Side-chain swaps in a minibinder against a DUF985 domain-containing protein

The target was a DUF985 domain-containing protein from Algimonas.

Target sequence: MVDAAITLIEKHGLLPHPEGGFYRETFRSDIQVETAVGPRSAGTAILYLLNGDDVSRLHKIDADEIWHFHEGAALAIHSLLPDGTACIDVLSPDNPQIVVAAGVWFGAELVERNSYCLVGCTVSPGFEFSGFELADPNMLLQTWPNARNVIARLT

Starting binder sequence: MSEEELLEIMFEFIEEILEELRERKENGDSYIDIEASEKDDKGRVVVEMVLKEVNGQLYLMYRFRNQTYPAIIDEDMDAEEVFELVLEEIENR

This is the structural model for those sequences.
Amino acid sequence: MVDAAITLIEKHGLLPHPEGGFYRETFRSDIQVETAVGPRSAGTAILYLLNGDDVSRLHKIDADEIWHFHEGAALAIHSLLPDGTACIDVLSPDNPQIVVAAGVWFGAELVERNSYCLVGCTVSPGFEFSGFELADPNMLLQTWPNARNVIARLT
Amino acid sequence: MSEEELLEIMFEFIEEILEELRERKENGDSYIDIEASEKDDKGRVVVEMVLKEVNGQLYLMYRFRNQTYPAIIDEDMDAEEVFELVLEEIENR
């Protein structure tokens, strides 16, 4: 029996992402918008896959990101909020769209690790590597000490 | 800027990134995040390369002609080997 995640990786030409999981950029707008750091694409979209014990490591981007459920099992999206609290949003067929605001540290994991999830991620203004940071767990623990276990799992 | 000029810049960035990677590894640095970028006269990014090491694996993320690509590389690859991977990805769209 072929693993559904392997089939999806091959079907969509998904490649490893440094945050974890597999992705492919499927859209980058030719429309440019002005931002505080100069002109940027108006938006980008990727397909993104988590399988088994894959995680989306805690990261931050300088744009708003929307996660769109496509298929598979539910994802837990963990956000470390500016007020020092942490929250969980579950992405699933019943809650198929979750927004993470620019500048928020967040990551994700499968609710049930013997599964997979395929999602869309849209970023507005469009994603640039210069605006992407992977978390240092020691830095995060200074502000979110009560999220120690989440930080340990997602770094 | 012509495609030939952009490809020349990409090769130069690969050389610079690999040289800095080797220097950091020689110095025992445990965190690898090396960036290079070029902007046009309107401030738009036309070439961007970022090398990151995550769990012992090196990811070269790059953008060419407003599209992004990833590559997994080894620290002992030379610039020509890395550039051949990049060229194959760009030519295959």
């Amino acid at each position: 029996m072929v693993d559904a995640a392997i089939t999806l990786i091959e079907k969509h030409g998904l490649l490893p992402h440094p945050e974890g999981g597999f992705y492919r950029e499927t859209f980058r707008s030719d429309i440019q918008v002005e931002t505080a750091v100069g002109p940027r694409s108006a938006g980008t979209a990727i397909l993104y896959l988590l399988n088994g014990d894959d995680v989306s490591r805690l990261h931050k981007i300088d744009a708003d990101e929307i996660w769109h459920f496509h298929e598979g099992a539910a994802l837990a999206i963990h956000s470390l909020l500016p007020d020092g609290t942490a929250c969980i949003d579950v992405l699933s067929p019943d809650n198929p769209q979750i927004v993470v605001a620019a500048g928020v540290w967040f990551g994700a994991e499968l609710v049930e690790r013997n599964s997979y999830c395929l999602v869309g991620c849209t970023v507005s203004p469009g994603f640039e590597f210069s605006g992407f940071e992977l978390a240092d767990p020691n830095m995060l623990l200074q502000t979110w000490p009560n999220a120690r276990n989440v930080i340990a799992r997602l770094t | 800027m012509s495609e030939e000029e952009l490809l020349e810049i990409m090769f130069e960035f690969i050389e610079e990134i690999l040289e800095e990677l080797r220097e950091r590894k020689e110095n025992g640095d445990s965190y690898i995040d090396i960036e290079a970028s070029e902007k046009d006269d309107k401030g738009r990014v036309v070439v961007e390369m970022v090398l990151k090491e995550v769990n012992g694996q090196l990811y070269l993320m790059y953008r060419f002609r407003n599209q992004t690509y990833p590559a997994i590389i080894d620290e002992d690859m030379d610039a020509e080997e890395v550039f051949e991977l990049v060229l194959e990805e760009i030519e295959n769209r």

Nothing was tested in the laboratory: all structures and effects on binding are model predictions.

The first step made the swap Asp33Gln in the binder's first strand, where the aspartate had no lasting contact with the target. It was predicted to be harmful, and the starting sequence remained the working design. The variant could not be placed reliably on the target, which the contacts did not explain.

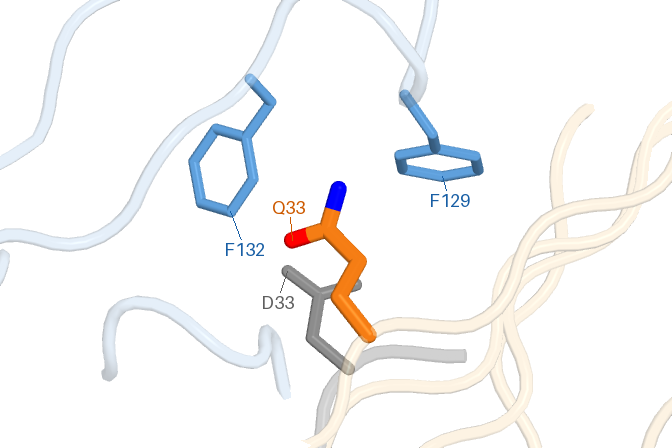
Asp33Gln near target Phe129 and Phe132, with the old side chain in gray, the new one in orange and target residues in blue. Throughout, dashed lines are the polar contacts of just the one model drawn; the description keeps to bonds found in a majority of the models.

Glu48Leu/Tyr69Leu/Ile72Tyr came next. Glu48, in the second strand, had rested against target Phe129 and hydrogen-bonded to the backbone of target Ser130, while Tyr69 and Ile72, in the fourth, grazed target Tyr23 and Pro16, respectively. The variant came out behind in the prediction and was dropped. Its binding mode was uncertain. A leucine side chain cannot form hydrogen bonds, a possible cost at position 48, although any of the swaps could have been responsible.

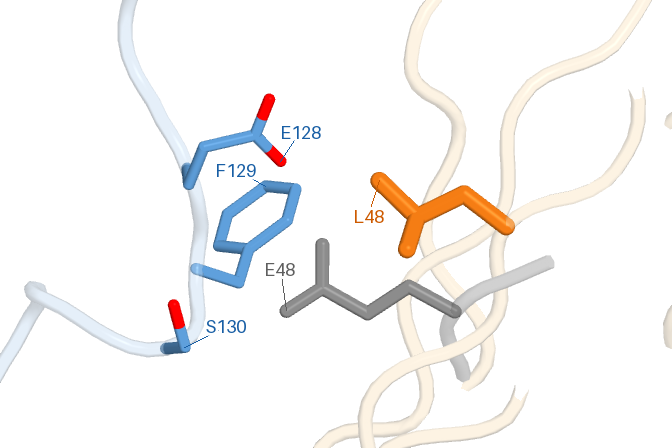
Glu48Leu with target Glu128, Phe129 and Ser130.

Tyr59Leu replaced a third-strand ring that lay against target Pro18. This was predicted to weaken binding and was not kept. No dependable arrangement of the complex emerged. Aromatic faces stack well on proline, and a branched leucine may have been a poor substitute.

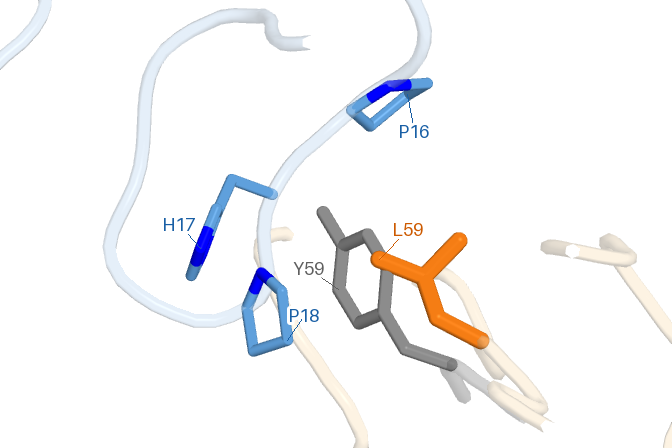
Tyr59Leu beside target Pro16, His17 and Pro18.

In Asn55Ser/Tyr62Trp/Thr68Tyr, the loop residue Asn55 had brushed target Arg57, Tyr62 had brushed target Phe129, and Thr68 had sat against that same phenylalanine. The set was predicted to destabilize the complex and was discarded. The model found no convincing placement for it. Larger rings at positions 62 and 68 may have crowded the binder's sheet, but their effects were not separated.

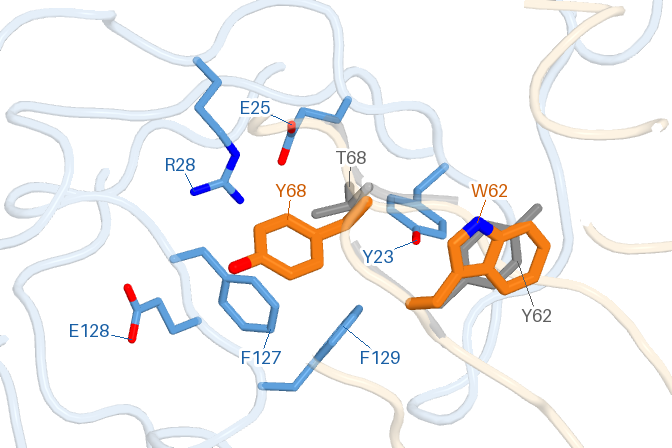
Thr68Tyr and Tyr62Trp, overlaid on the earlier design's pose, with target Tyr23, Glu25, Arg28 and Phe127 to Phe129.

Asn55Lys changed only the loop residue that skimmed target Arg57. The swap was predicted to be helpful and entered the working design. Lys55 hydrogen-bonded to the backbone of target Thr155, probably because its long, flexible side chain could reach a partner that asparagine could not. Elsewhere, binder Arg93 settled against target Arg24, and binder Val54 left target Pro18.

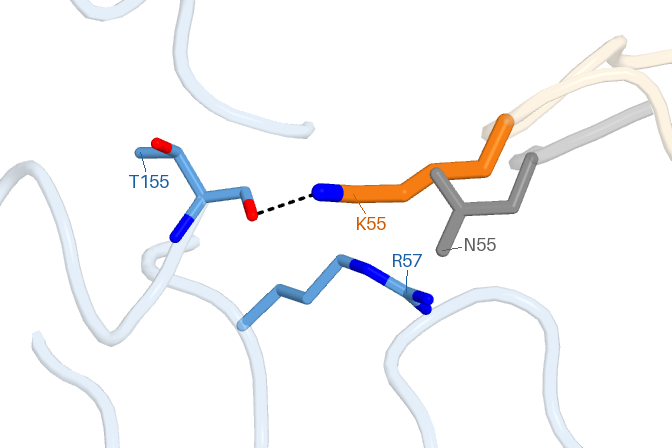
Asn55Lys with target Arg57 and Thr155.

The following step, Val50Ala/Tyr59Phe, altered a second-strand valine touching target Phe129 and the tyrosine that now lay along target His17 and Pro18. The pair came out far ahead in the prediction, and both swaps were carried forward. Ala50 still touched Phe129, while Phe59 extended its contact to target Pro16. Binder Val54 regained target Pro18, and binder Thr68 met target Glu25. Keeping the ring without its hydroxyl may have suited the proline-rich patch, and trimming the valine may have let the sheet settle, but neither swap could be credited alone.

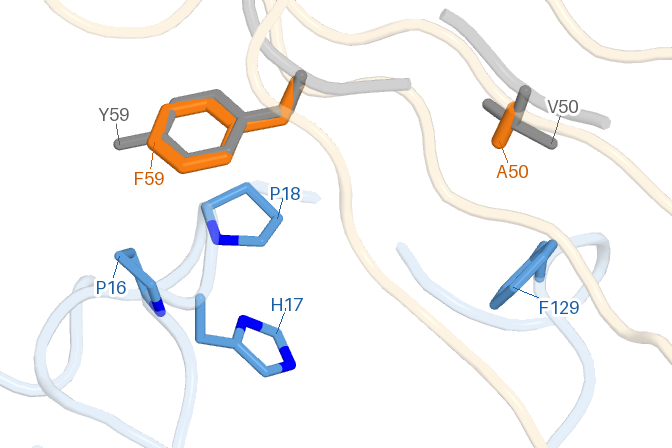
Tyr59Phe and Val50Ala with target Pro16, His17, Pro18 and Phe129.

Glu48Trp/Lys52Glu/Gln67Lys was then tried. Glu48 had lain against target Phe129, bonding to its backbone, and against the like-charged target Glu128. Lys52 had leaned on target Phe132, and Gln67 had bonded to the backbone of target Glu25. The combination was predicted to be very harmful and was set aside. Its position on the target was unresolved. As in the earlier leucine variant, the glutamate's hydrogen-bond acceptors were gone from position 48, and a new carboxylate at position 52 may also have suited the phenylalanine poorly.

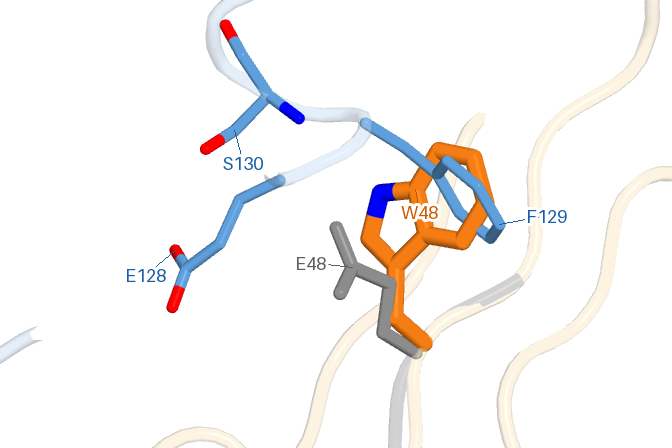
Glu48Trp, overlaid on the earlier design's pose, with target Glu128, Phe129 and Ser130.

Tyr31Trp/Met61Tyr/Arg93His involved a loop tyrosine bonded to the backbone of target Leu134, a third-strand methionine contacting target Pro18 and Phe129, and the terminal arginine beside the like-charged target Arg24. It was predicted to weaken binding greatly and was not adopted. Trp31 lay along target Leu134 to Asp136, Tyr61 kept the methionine's partners and bonded to the backbone of target Pro16, and His93 grazed target Leu15. However, binder Phe59 lost target His17 and Pro18, and binder Asn66 lost target Arg28. The rigid tyrosine may have displaced the neighboring Phe59 ring, at a cost the new contacts did not repay.

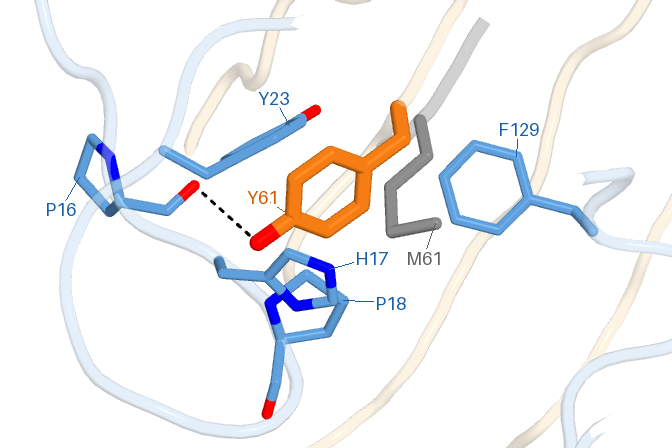
Met61Tyr with target Pro16, His17, Pro18, Tyr23 and Phe129.

Pro70Phe exchanged a fourth-strand proline that nestled against target Leu15 and Tyr23. The variant fell far behind in the prediction, so the proline stayed. Phe70 kept Tyr23 but moved onto target His17 and Pro18, while binder Phe59 lost target Pro16 and His17, and the backbone of binder Thr68 lost a hydrogen bond to target Glu25. The new ring probably competed for a surface that Phe59 already covered.

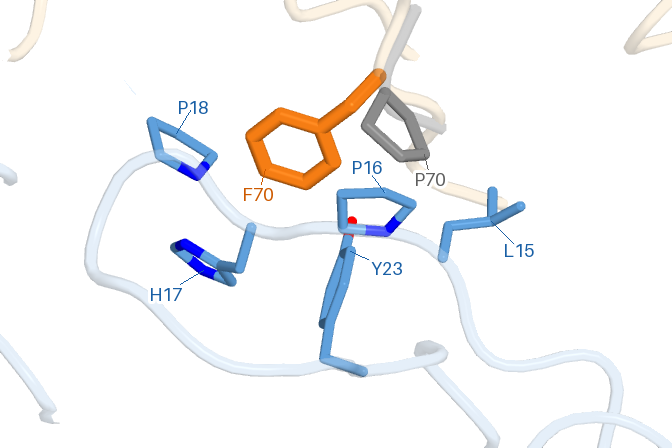
Pro70Phe with target Leu15 to Pro18 and Tyr23.

Lys39Arg/Lys52Phe/Pro70Thr changed the same proline, along with a first-strand lysine that skimmed target Val37 and the lysine resting on target Phe132. The set was predicted to stabilize the complex and became the working design. Arg39 formed a salt bridge with target Glu128, Phe52 contacted target Pro18, Phe132 and Leu134, and Thr70 hydrogen-bonded to target Tyr23. Binder Tyr31 also closed against target Leu134, and binder Thr68 gained contact with Tyr23 while losing its backbone bond to target Glu25. Charge pairing, nonpolar burial and a compact hydroxyl-bearing residue were all plausible contributors.

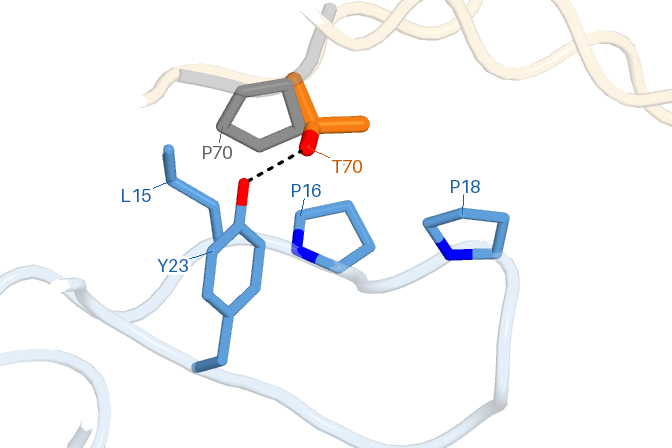
Pro70Thr with target Leu15, Pro16, Pro18 and Tyr23.

Met10Leu/Phe52Met/Thr68Ala followed. Met10, in the first helix, made no regular target contact, and Phe52 occupied the nonpolar patch just described. Thr68 touched target Tyr23, Glu25 and Phe129, with a hydrogen bond to the glutamate. The swaps were predicted to be harmless but brought no gain, and were not retained. Met52 kept the phenylalanine's partners, Ala68 touched only Glu25, and binder Tyr31 slipped off the side of target Leu134. Position 52 thus seemed to need nonpolar bulk more than a ring, and the Thr68 hydroxyl appeared dispensable.

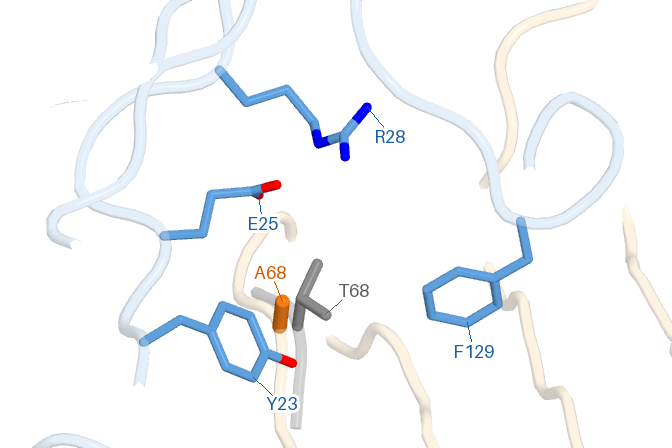
Thr68Ala with target Tyr23, Glu25, Arg28 and Phe129.

In Tyr31His/Ala50Phe/Lys55Ala, the tyrosine had touched and hydrogen-bonded to target Leu134, the alanine had touched target Phe129, and the lysine now sat near the like-charged target Arg57. The set was predicted to destabilize the complex severely and was abandoned. His31 only grazed target Leu134 and Ala135, and Ala55 had no lasting partner. Phe50 spread over target Pro18, Phe129 and Phe132, while binder Phe52 lost Phe132 and Leu134. Despite added contacts from binder Glu35, Arg39 and Val45, the pattern again suggested a new ring dislodging a well-placed neighbor.

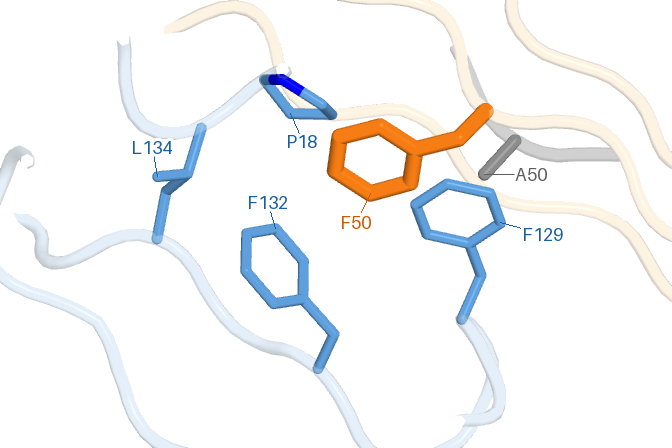
Ala50Phe with target Pro18, Phe129, Phe132 and Leu134.

Tyr31Asn/Glu35Ala/Tyr62Phe replaced the tyrosine on target Leu134, a first-strand glutamate against target Ser130, and the tyrosine at the edge of target Phe129. The prediction was essentially unchanged, and the working design stood. Asn31 and Ala35 had no consistent target contacts, and Phe62 grazed Phe129 as before. The lost contacts probably contributed little, which made position 31 a less likely cause of the earlier setbacks involving it.

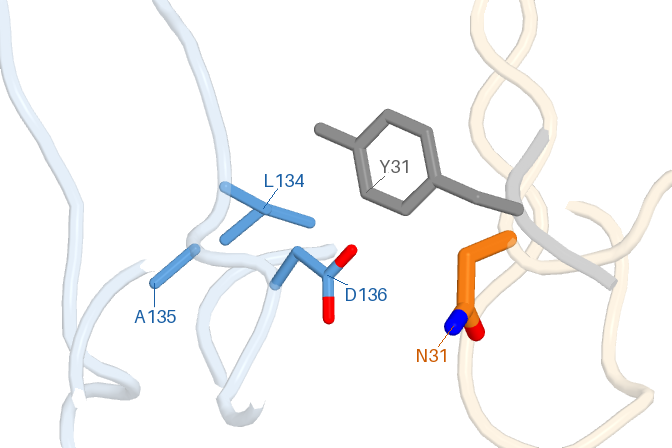
Tyr31Asn with target Leu134, Ala135 and Asp136.

Asp33Gln/Ala50Lys/Asn92Ser was tried next. Asp33 now brushed target Phe132 and Glu133, Ala50 touched target Phe129, and Asn92, in the second helix, had no regular partner. The set was predicted to strengthen binding and was adopted. Gln33 lay against target Leu134 and bonded to its backbone, taking over from binder Tyr31, which shifted to target Pro137. Lys50 rested on Phe129 and bonded to the backbones of both Phe129 and Phe132, while Ser92 stayed off the interface. Unlike phenylalanine, the slender lysine could apparently reach backbone carbonyls without evicting Phe52. Asp33Gln alone had been predicted to harm the starting design, so any benefit from it probably depended on the other changes.

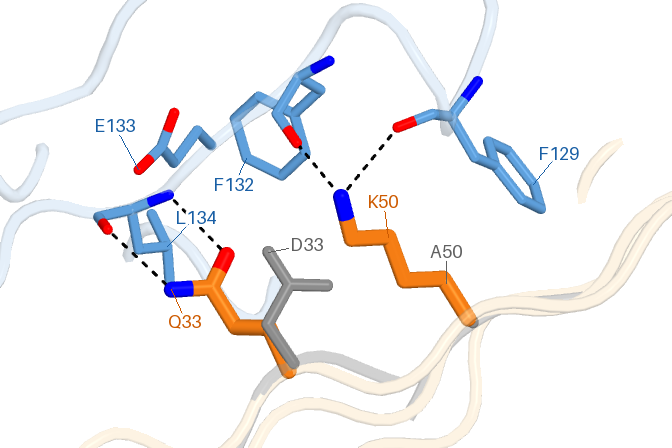
Asp33Gln and Ala50Lys with target Phe129, Phe132, Glu133 and Leu134.

Phe52Lys/Thr68Ser altered the ring contacting target Pro18, Phe132 and Leu134 and the threonine contacting target Tyr23, Glu25 and Phe129. The pair came out far behind in the prediction and was rejected. Lys52 held only Leu134, binder Gln33 lost its hold on that leucine, and binder Tyr31 left target Pro137. Ser68 hydrogen-bonded to target Glu25 and Arg28, and binder Glu48, Glu89 and Arg93 gained contacts, evidently without compensating. Since a variant with alanine at position 68 had been tolerated, returning a charge to the nonpolar patch at position 52 was the likelier cause.

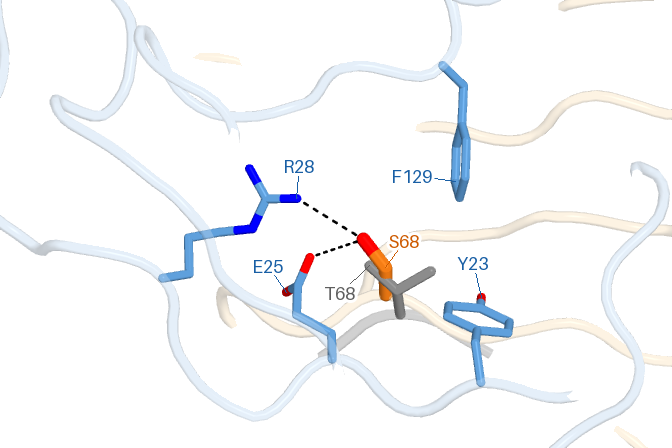
Thr68Ser with target Tyr23, Glu25, Arg28 and Phe129.

Met10Leu/Val45Leu changed the helical methionine that lacked target contacts and a loop valine that skimmed target Glu128. It was predicted to be neutral and was not kept. Leu10 remained off the interface, Leu45 and binder Glu48 pressed against Glu128, and binder Arg93 lost a hydrogen bond to the backbone of target Gly13. Extra nonpolar contact with a charged side chain probably offered little.

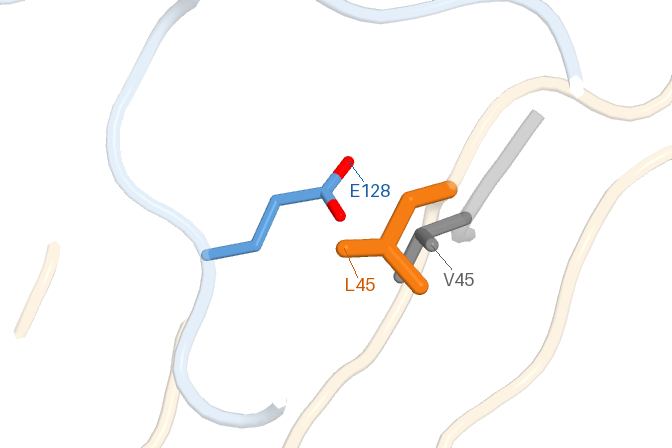
Val45Leu beside target Glu128.

The best design overall carried Asp33Gln/Lys39Arg/Val50Lys/Lys52Phe/Asn55Lys/Tyr59Phe/Pro70Thr/Asn92Ser. It came out far ahead of the start in the prediction, with a confidently modelled interface.

Final binder sequence: MSEEELLEIMFEFIEEILEELRERKENGDSYIQIEASERDDKGRVVVEMKLFEVKGQLFLMYRFRNQTYTAIIDEDMDAEEVFELVLEEIESR

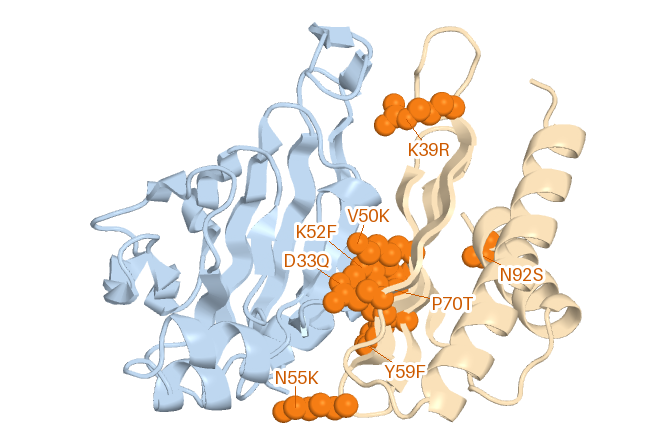
The final complex, with the target in pale blue, the binder in pale orange and side chains that differ from the start as orange spheres.

The predictions favored a binder sheet covering target His17, Pro18, Phe129, Phe132 and Leu134 with nonpolar side chains: an aromatic ring at binder position 59, phenylalanine or methionine at 52, and the native methionine at 61. Around this core, they favored polar side chains able to reach the target backbone, namely Gln33 to target Leu134, Glu48 and Lys50 to the segment from target Phe129 to Phe132, and Lys55 to target Thr155. Binder Arg39 paired with target Glu128, and the compact Thr70 bonded to target Tyr23. Most of these preferences were inferred from combined swaps, and the contacts of binder positions 31 and 35 seemed expendable.

The predictions disfavored leucine at binder position 59 and phenylalanine at 70, each tested alone. Less directly, they argued against a charge at 52, loss of the glutamate at 48, and bulky rings at 50, 61 or 68. Added contacts were not favored when they came at the expense of those made by binder Phe52 or Phe59.